Interviewer: The site features an arginine on a helix, beside an exposed strand edge. It belongs to a 2OG-Fe(II) oxygenase superfamily protein from Kyanoviridae, and our target may be just one domain.

Target sequence: MICEIDLLNDEQISHITQYFKYLTFEDGTKSNLDANKVCQTVFDGPGNLDLNMYCRDIIANKLPFTASIISQIYFVKYDVGGMYDNHYDANPCGGVRSDYSMTCFLNDDYDGGELVIENERSIKLSKGKAVIYPGNLLHRVNEVKCGRRDVFVCWIEV

Starting minibinder, 65 residues: MKVKIPYEYEGELGLEFDAIISDNFLVVFPDKGEYPYFPLKNKTDEEIEEILERYLERIAEKRRR

Computed backbone of the complex, before any changes:
Amino acid sequence: MICEIDLLNDEQISHITQYFKYLTFEDGTKSNLDANKVCQTVFDGPGNLDLNMYCRDIIANKLPFTASIISQIYFVKYDVGGMYDNHYDANPCGGVRSDYSMTCFLNDDYDGGELVIENERSIKLSKGKAVIYPGNLLHRVNEVKCGRRDVFVCWIEV
Amino acid sequence: MKVKIPYEYEGELGLEFDAIISDNFLVVFPDKGEYPYFPLKNKTDEEIEEILERYLERIAEKRRR
Repeated sequence: MICEIDLLNDEQISHITQYFKYLTFEDGTKSNLDANKVCQTVFDGPGNLDLNMYCRDIIANKLPFTASIISQIYFVKYDVGGMYDNHYDANPCGGVRSDYSMTCFLNDDYDGGELVIENERSIKLSKGKAVIYPGNLLHRVNEVKCGRRDVFVCWIEV
Repeated sequence: MKVKIPYEYEGELGLEFDAIISDNFLVVFPDKGEYPYFPLKNKTDEEIEEILERYLERIAEKRRR
């Protein structure tokens, strides 16, 4: 079951984006040694906890179901040429069951970078919107052709 | 409010986790860079304990490997 929600308003996006410039982005392969992705990801660092709690409070109040656990948020940026080949997420991820995966779109001024689920559903949402989908589905991020794709992702245990 | 959560796994491992608790959430810090968020709203104490125990058991098993 794939669900799209309005997660963030403009003020909340501005708040998150203001912090984005202070976050420490690292090569995205550090988390799982998967060479089939080209992106930069925040795994930890100054300010990340506060921003994580801000985002997860919003998520907890907007989910269309009751969550038991929300994983830490991973902020991810894909520059031109950025991509992530078809894969399945780990279960559990950092001790959190991946019953659902969430991707929240933080901007929309880029080309390419579609989230494709099960080779069928192509998703590219307006900033502030999020997609929630079962964490056991095959998915990929198509190559970014222009601009930069800024998202955050997390996993949700029910 | 900052607290410490003791957890005992299979008797002999004294595990203790830092946490932040408020009326609406609990965040636990099992390792550097790991901080799951546990929504508390509209849950009984028993539900919260079950969820937390389930999570901490997974973390404790991971550490024993």

How do they meet?

Designer: All structures and binding effects here come from computation, not experiment. The binder's fourth strand pairs with target I70, beside that arginine, R56. The binder's sheet covers target L49 and M53, while its helix reaches target I69, G95 and E157. Each variant is compared with the working design, the best so far.

Interviewer: Is K32R/G33A/F38M expected to enhance or reduce affinity?

Designer: Expected to reduce it. Binder loop residue 33 keeps its backbone hydrogen bond to target Q72 but loses the one to D44, which position 32 only grazes either way. M38 still lies against target I69. Losing glycine's flexibility or phenylalanine's flat ring could each matter.

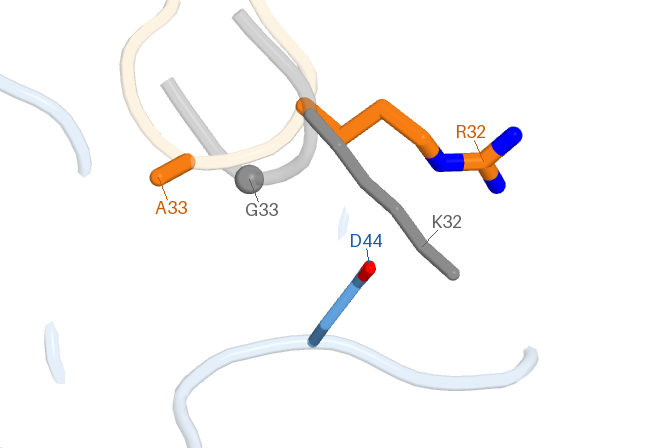
G33A and K32R near target D44, with old side chains gray, new ones orange and target residues blue. In every panel, a dashed line is a polar contact in that particular model; the description keeps to bonds found in a majority of the models.

Interviewer: Is Y37V/Y55L harmful or helpful to the complex?

Designer: Very harmful, by prediction, with no reliable placement of the binder. Y37, on the pairing strand, had rested against target R56 and I70, and helical Y55 against target I69 and G95. Shrinking both probably removes too much contact surface.

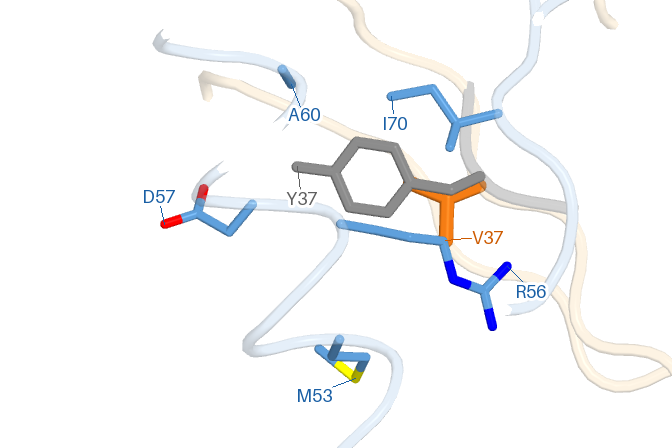
Y37V with target M53, R56, D57, A60 and I70.

Interviewer: Can I order G33T/Y55S/R58H without worrying about losing binding?

Designer: No, predicted binding drops sharply. S55 has no lasting contact, and H58 gives up arginine's salt bridge to target E157 and hydrogen bond to the G95 backbone. Binder I51 leaves target S68 and I69, and T33 loses the bond to D44. The shorter side chains seem to loosen the helix's hold.

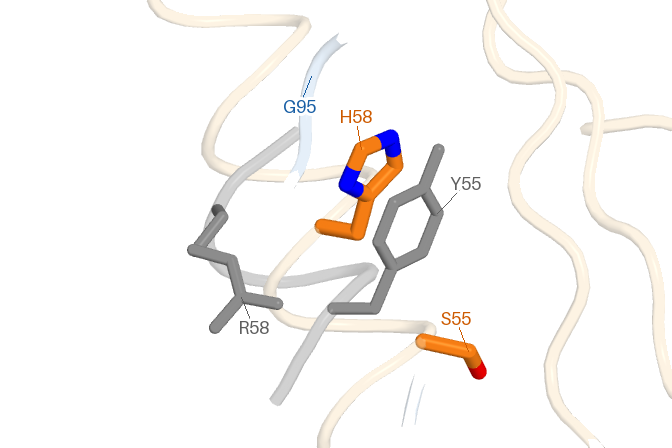
R58H and Y55S near target G95, with the old binder laid onto the new pose.

Interviewer: Should Y35S/P36A/E57K raise or lower affinity?

Designer: It is expected to raise it, so this becomes the working design. On the pairing strand, Y35 had touched target L49, N52 and Q72 and hydrogen-bonded to N48. S35 trades those contacts for backbone pairing with Q72 and a side-chain hydrogen bond to R56, keeping its backbone bond to R56. A small polar residue may let the strands close up. A36 touches only lightly, as proline did, and position 57 stays off the target, but either could contribute.

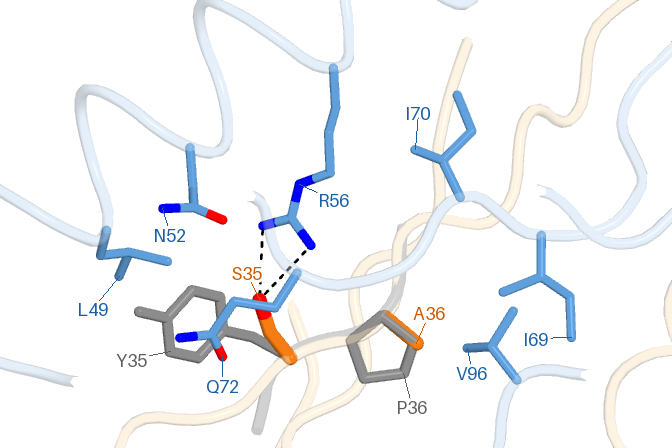
Y35S and P36A with target L49, N52, R56, I69, I70, Q72 and V96.

Interviewer: Does I20V/S35A/A36G help or harm the complex?

Designer: The prediction is harm. A35 still pairs with target Q72 but has no hydroxyl, and the bonds to R56 disappear. Binder V20 meets target P46 where isoleucine brushed M53, and binder Y37 and P39 lose contact with target D57 and A60, respectively. I suspect the missing hydroxyl, though glycine could also loosen the strand.

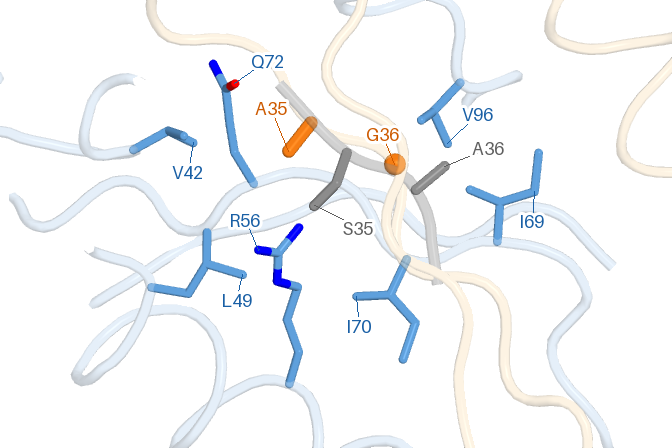
S35A and A36G with target V42, L49, R56, I69, I70, Q72 and V96.

Interviewer: Could I order E34Q/I51V without sacrificing binding?

Designer: Yes, predicted binding holds steady, though without a gain the working design stays. Strand position 34 touches the target only lightly with either residue. On the helix, V51 covers target S68 and I69 as isoleucine does, so a slightly smaller hydrophobic group seems sufficient.

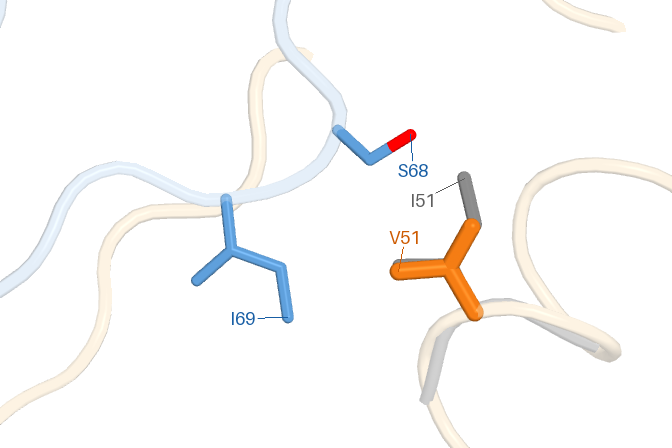
I51V with target S68 and I69.

Interviewer: Is I51F/R54Y expected to strengthen or weaken binding?

Designer: Expected to weaken it greatly. F51 adds contact with target E157, but Y54 replaces the salt bridge to that glutamate with a hydrogen bond to target R97. Further along the helix, binder Y55 and R58 lose their hold on target G95. The lost charge pair may hurt, and the new rings may displace the helix.

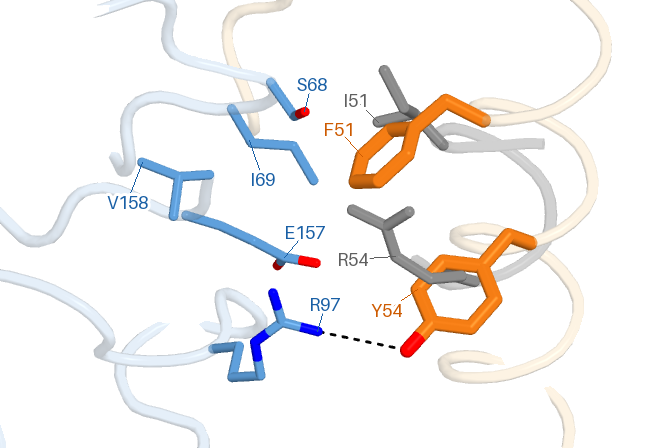
R54Y and I51F with target S68, I69, R97, E157 and V158.

Interviewer: Is F29W/Y55L helpful or harmful?

Designer: Harmful, as modelled. W29, in the binder's sheet, still meets target L49, while L55 keeps target I69 and G95 and adds V96. The contacts don't explain the decline.

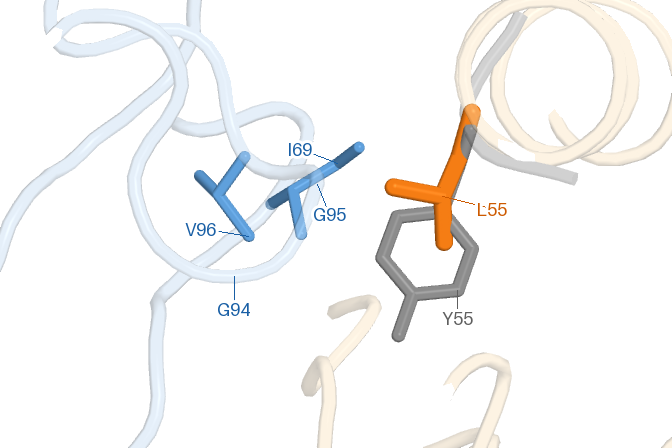
Y55L with target I69, G94, G95 and V96.

Interviewer: Can I order G33A/Y37I and keep my binding?

Designer: No, it is predicted to fall. A33 only skims the target, much like glycine. I37 preserves the pairing with target I70 and picks up M53, but cannot make tyrosine's hydrogen bond to D57. Binder P39 also leaves target A60 and A67. Tyrosine's reach and polar tip may help seat this strand.

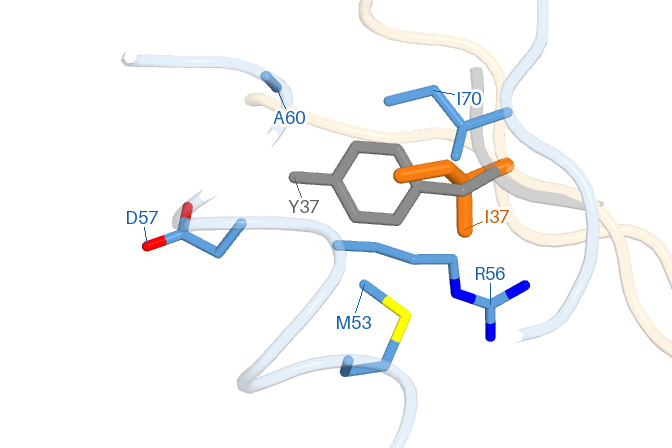
Y37I with target M53, R56, D57, A60 and I70.

Interviewer: Would I20M/S35T/F38K enhance or reduce affinity?

Designer: A large reduction is expected, and no trustworthy complex emerges. Threonine keeps a hydroxyl, but its extra methyl might crowd the space by target R56 and Q72. Lysine puts a charge where F38 covered hydrophobic target I69. I20 had only brushed target M53, but I can't separate these effects.

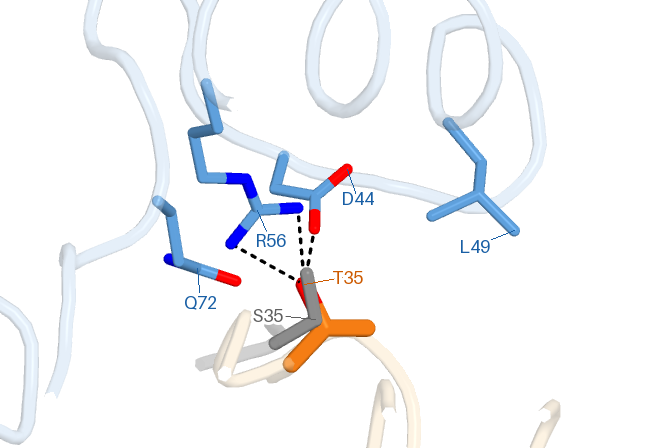
S35T with target D44, L49, R56 and Q72.

Interviewer: Does Y37W/Y55I harm the complex or help it?

Designer: It harms it badly in the prediction. W37 keeps the backbone pairing but turns toward target L49, N52 and M53, abandoning D57. Binder F29 loses target L49, and binder S35 loses its bonds to target R56. I55 retains target I69 and G95. The larger ring appears to gain contacts at its neighbours' expense.

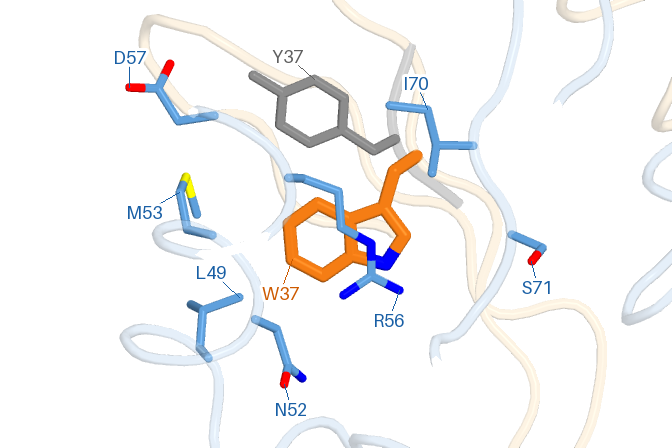
Y37W with target L49, N52, M53, R56, D57, I70 and S71.

Interviewer: Is Y37V/I51G safe to order, as far as binding goes?

Designer: No, modelled binding declines. V37 pairs with target I70 and touches M53 and R56, but loses D57, while binder P39 again leaves target A60 and A67. G51 has no side chain to cover target S68 and I69, and glycine tends to destabilize helices. Y37V and Y55L each allow a bound pose with other partners, which suggests their earlier effects compounded.

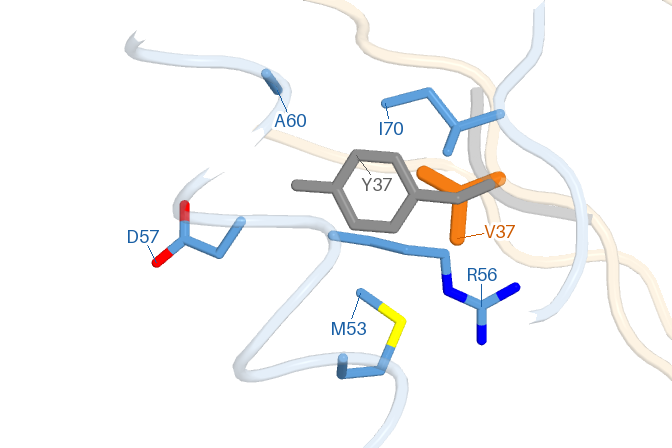
Y37V with target M53, R56, D57, A60 and I70.

Interviewer: Is G33L/E34N/I51K expected to be affinity-enhancing or affinity-reducing?

Designer: Expected to be reducing. K51 forms a salt bridge with target E157 and a hydrogen bond to the V158 backbone, but loses I69 and sits near positive R97. Binder R54 loses its own bridge to E157, so the lysine seems merely to take over a partner. L33 gains a backbone bond to target Q72 and N34 remains peripheral, while binder S35 loses its backbone bond to target R56.

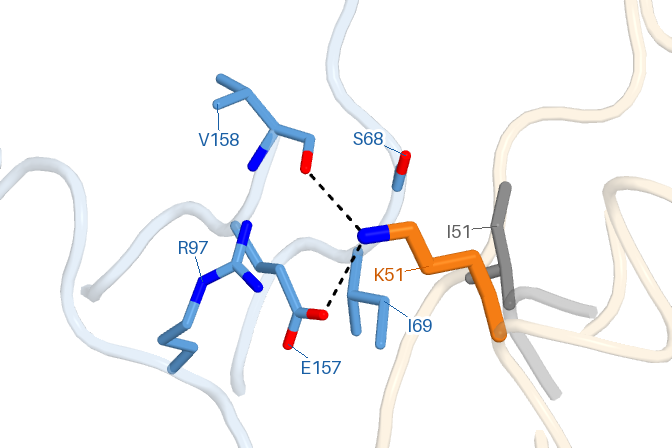
I51K with target S68, I69, R97, E157 and V158.

Interviewer: Is G14A/P30V harmful or helpful?

Designer: Helpful, by prediction, and it becomes the working design. Neither position holds a contact with the target before or after, so contacts offer no explanation. Both lie in binder strands, where glycine and proline are often unfavorable, so the sheet may be better supported.

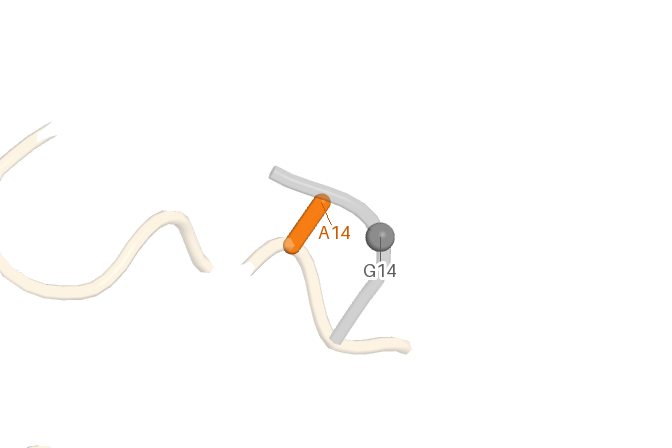
G14A, with no target residue close enough to be drawn.

Interviewer: Can I order V27G/Y37L/Y55E without risking binding?

Designer: No, a steep loss is predicted, with no dependable pose. G27 removes the sheet's side chain against target M53, L37 cannot hydrogen-bond to target D57 as tyrosine does, and E55 brings charge to the patch at target I69 and G95. Any of these could contribute.

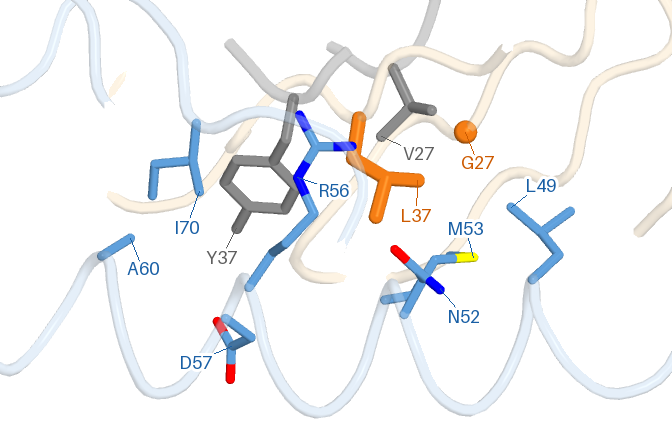
Y37L and V27G with target L49, N52, M53, R56, D57, A60 and I70.

Interviewer: Should G33I/Y37R raise affinity or lower it?

Designer: It is expected to lower it drastically, and the binder finds no convincing position. Arginine might pair with target D57, but would put positive charge beside target R56, where tyrosine's ring lay. Isoleucine may also strain the loop near target D44 and Q72.

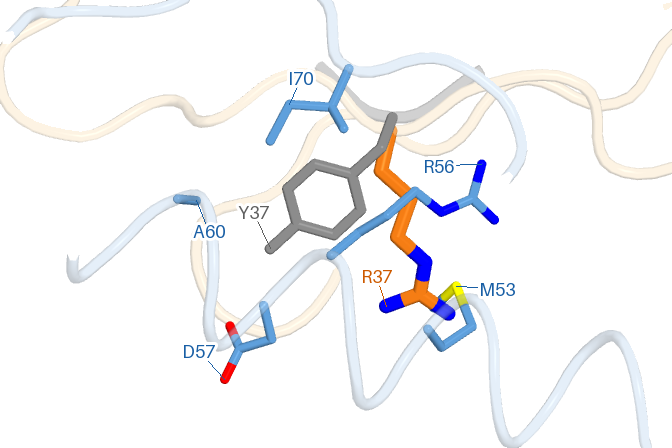
Y37R with target M53, R56, D57, A60 and I70, the variant laid onto the earlier design's pose.

Interviewer: Which design comes out best overall?

Designer: The one carrying Y35S/P36A/E57K and G14A/P30V. It is predicted to bind better than the start, with a confidently modelled interface.

Final sequence: MKVKIPYEYEGELALEFDAIISDNFLVVFVDKGESAYFPLKNKTDEEIEEILERYLKRIAEKRRR

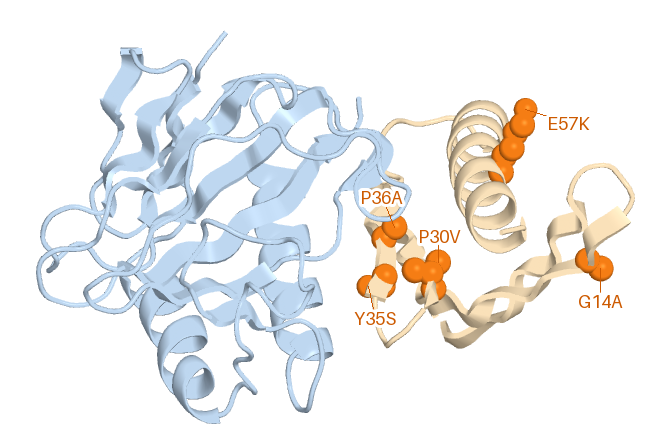
The final complex, with the target pale blue, the binder pale orange and side chains that differ from the start as orange spheres.

Interviewer: What does this target want from a binder?

Designer: The predictions favor a strand paired with target I70 and Q72, carrying a small polar S35 that bonds to target R56 and a Y37 that lies against R56 and bonds to target D57. They favor hydrophobic cover around it: binder F25 and V27 on target M53, F29 on L49, F38 on I69, and P39 on A60 and A67.

On the helix, they favor isoleucine or valine at 51 against target S68 and I69, tyrosine at 55 against I69 and G95, and arginines at 54 and 58 for target E157. Behind the interface, replacing strand glycine and proline may help.

They argue against replacing Y37 or Y55, enlarging G33, putting charge against target I69, and adding contacts that displace existing ones. Those cautions all come from combined mutations, so each position's share remains uncertain.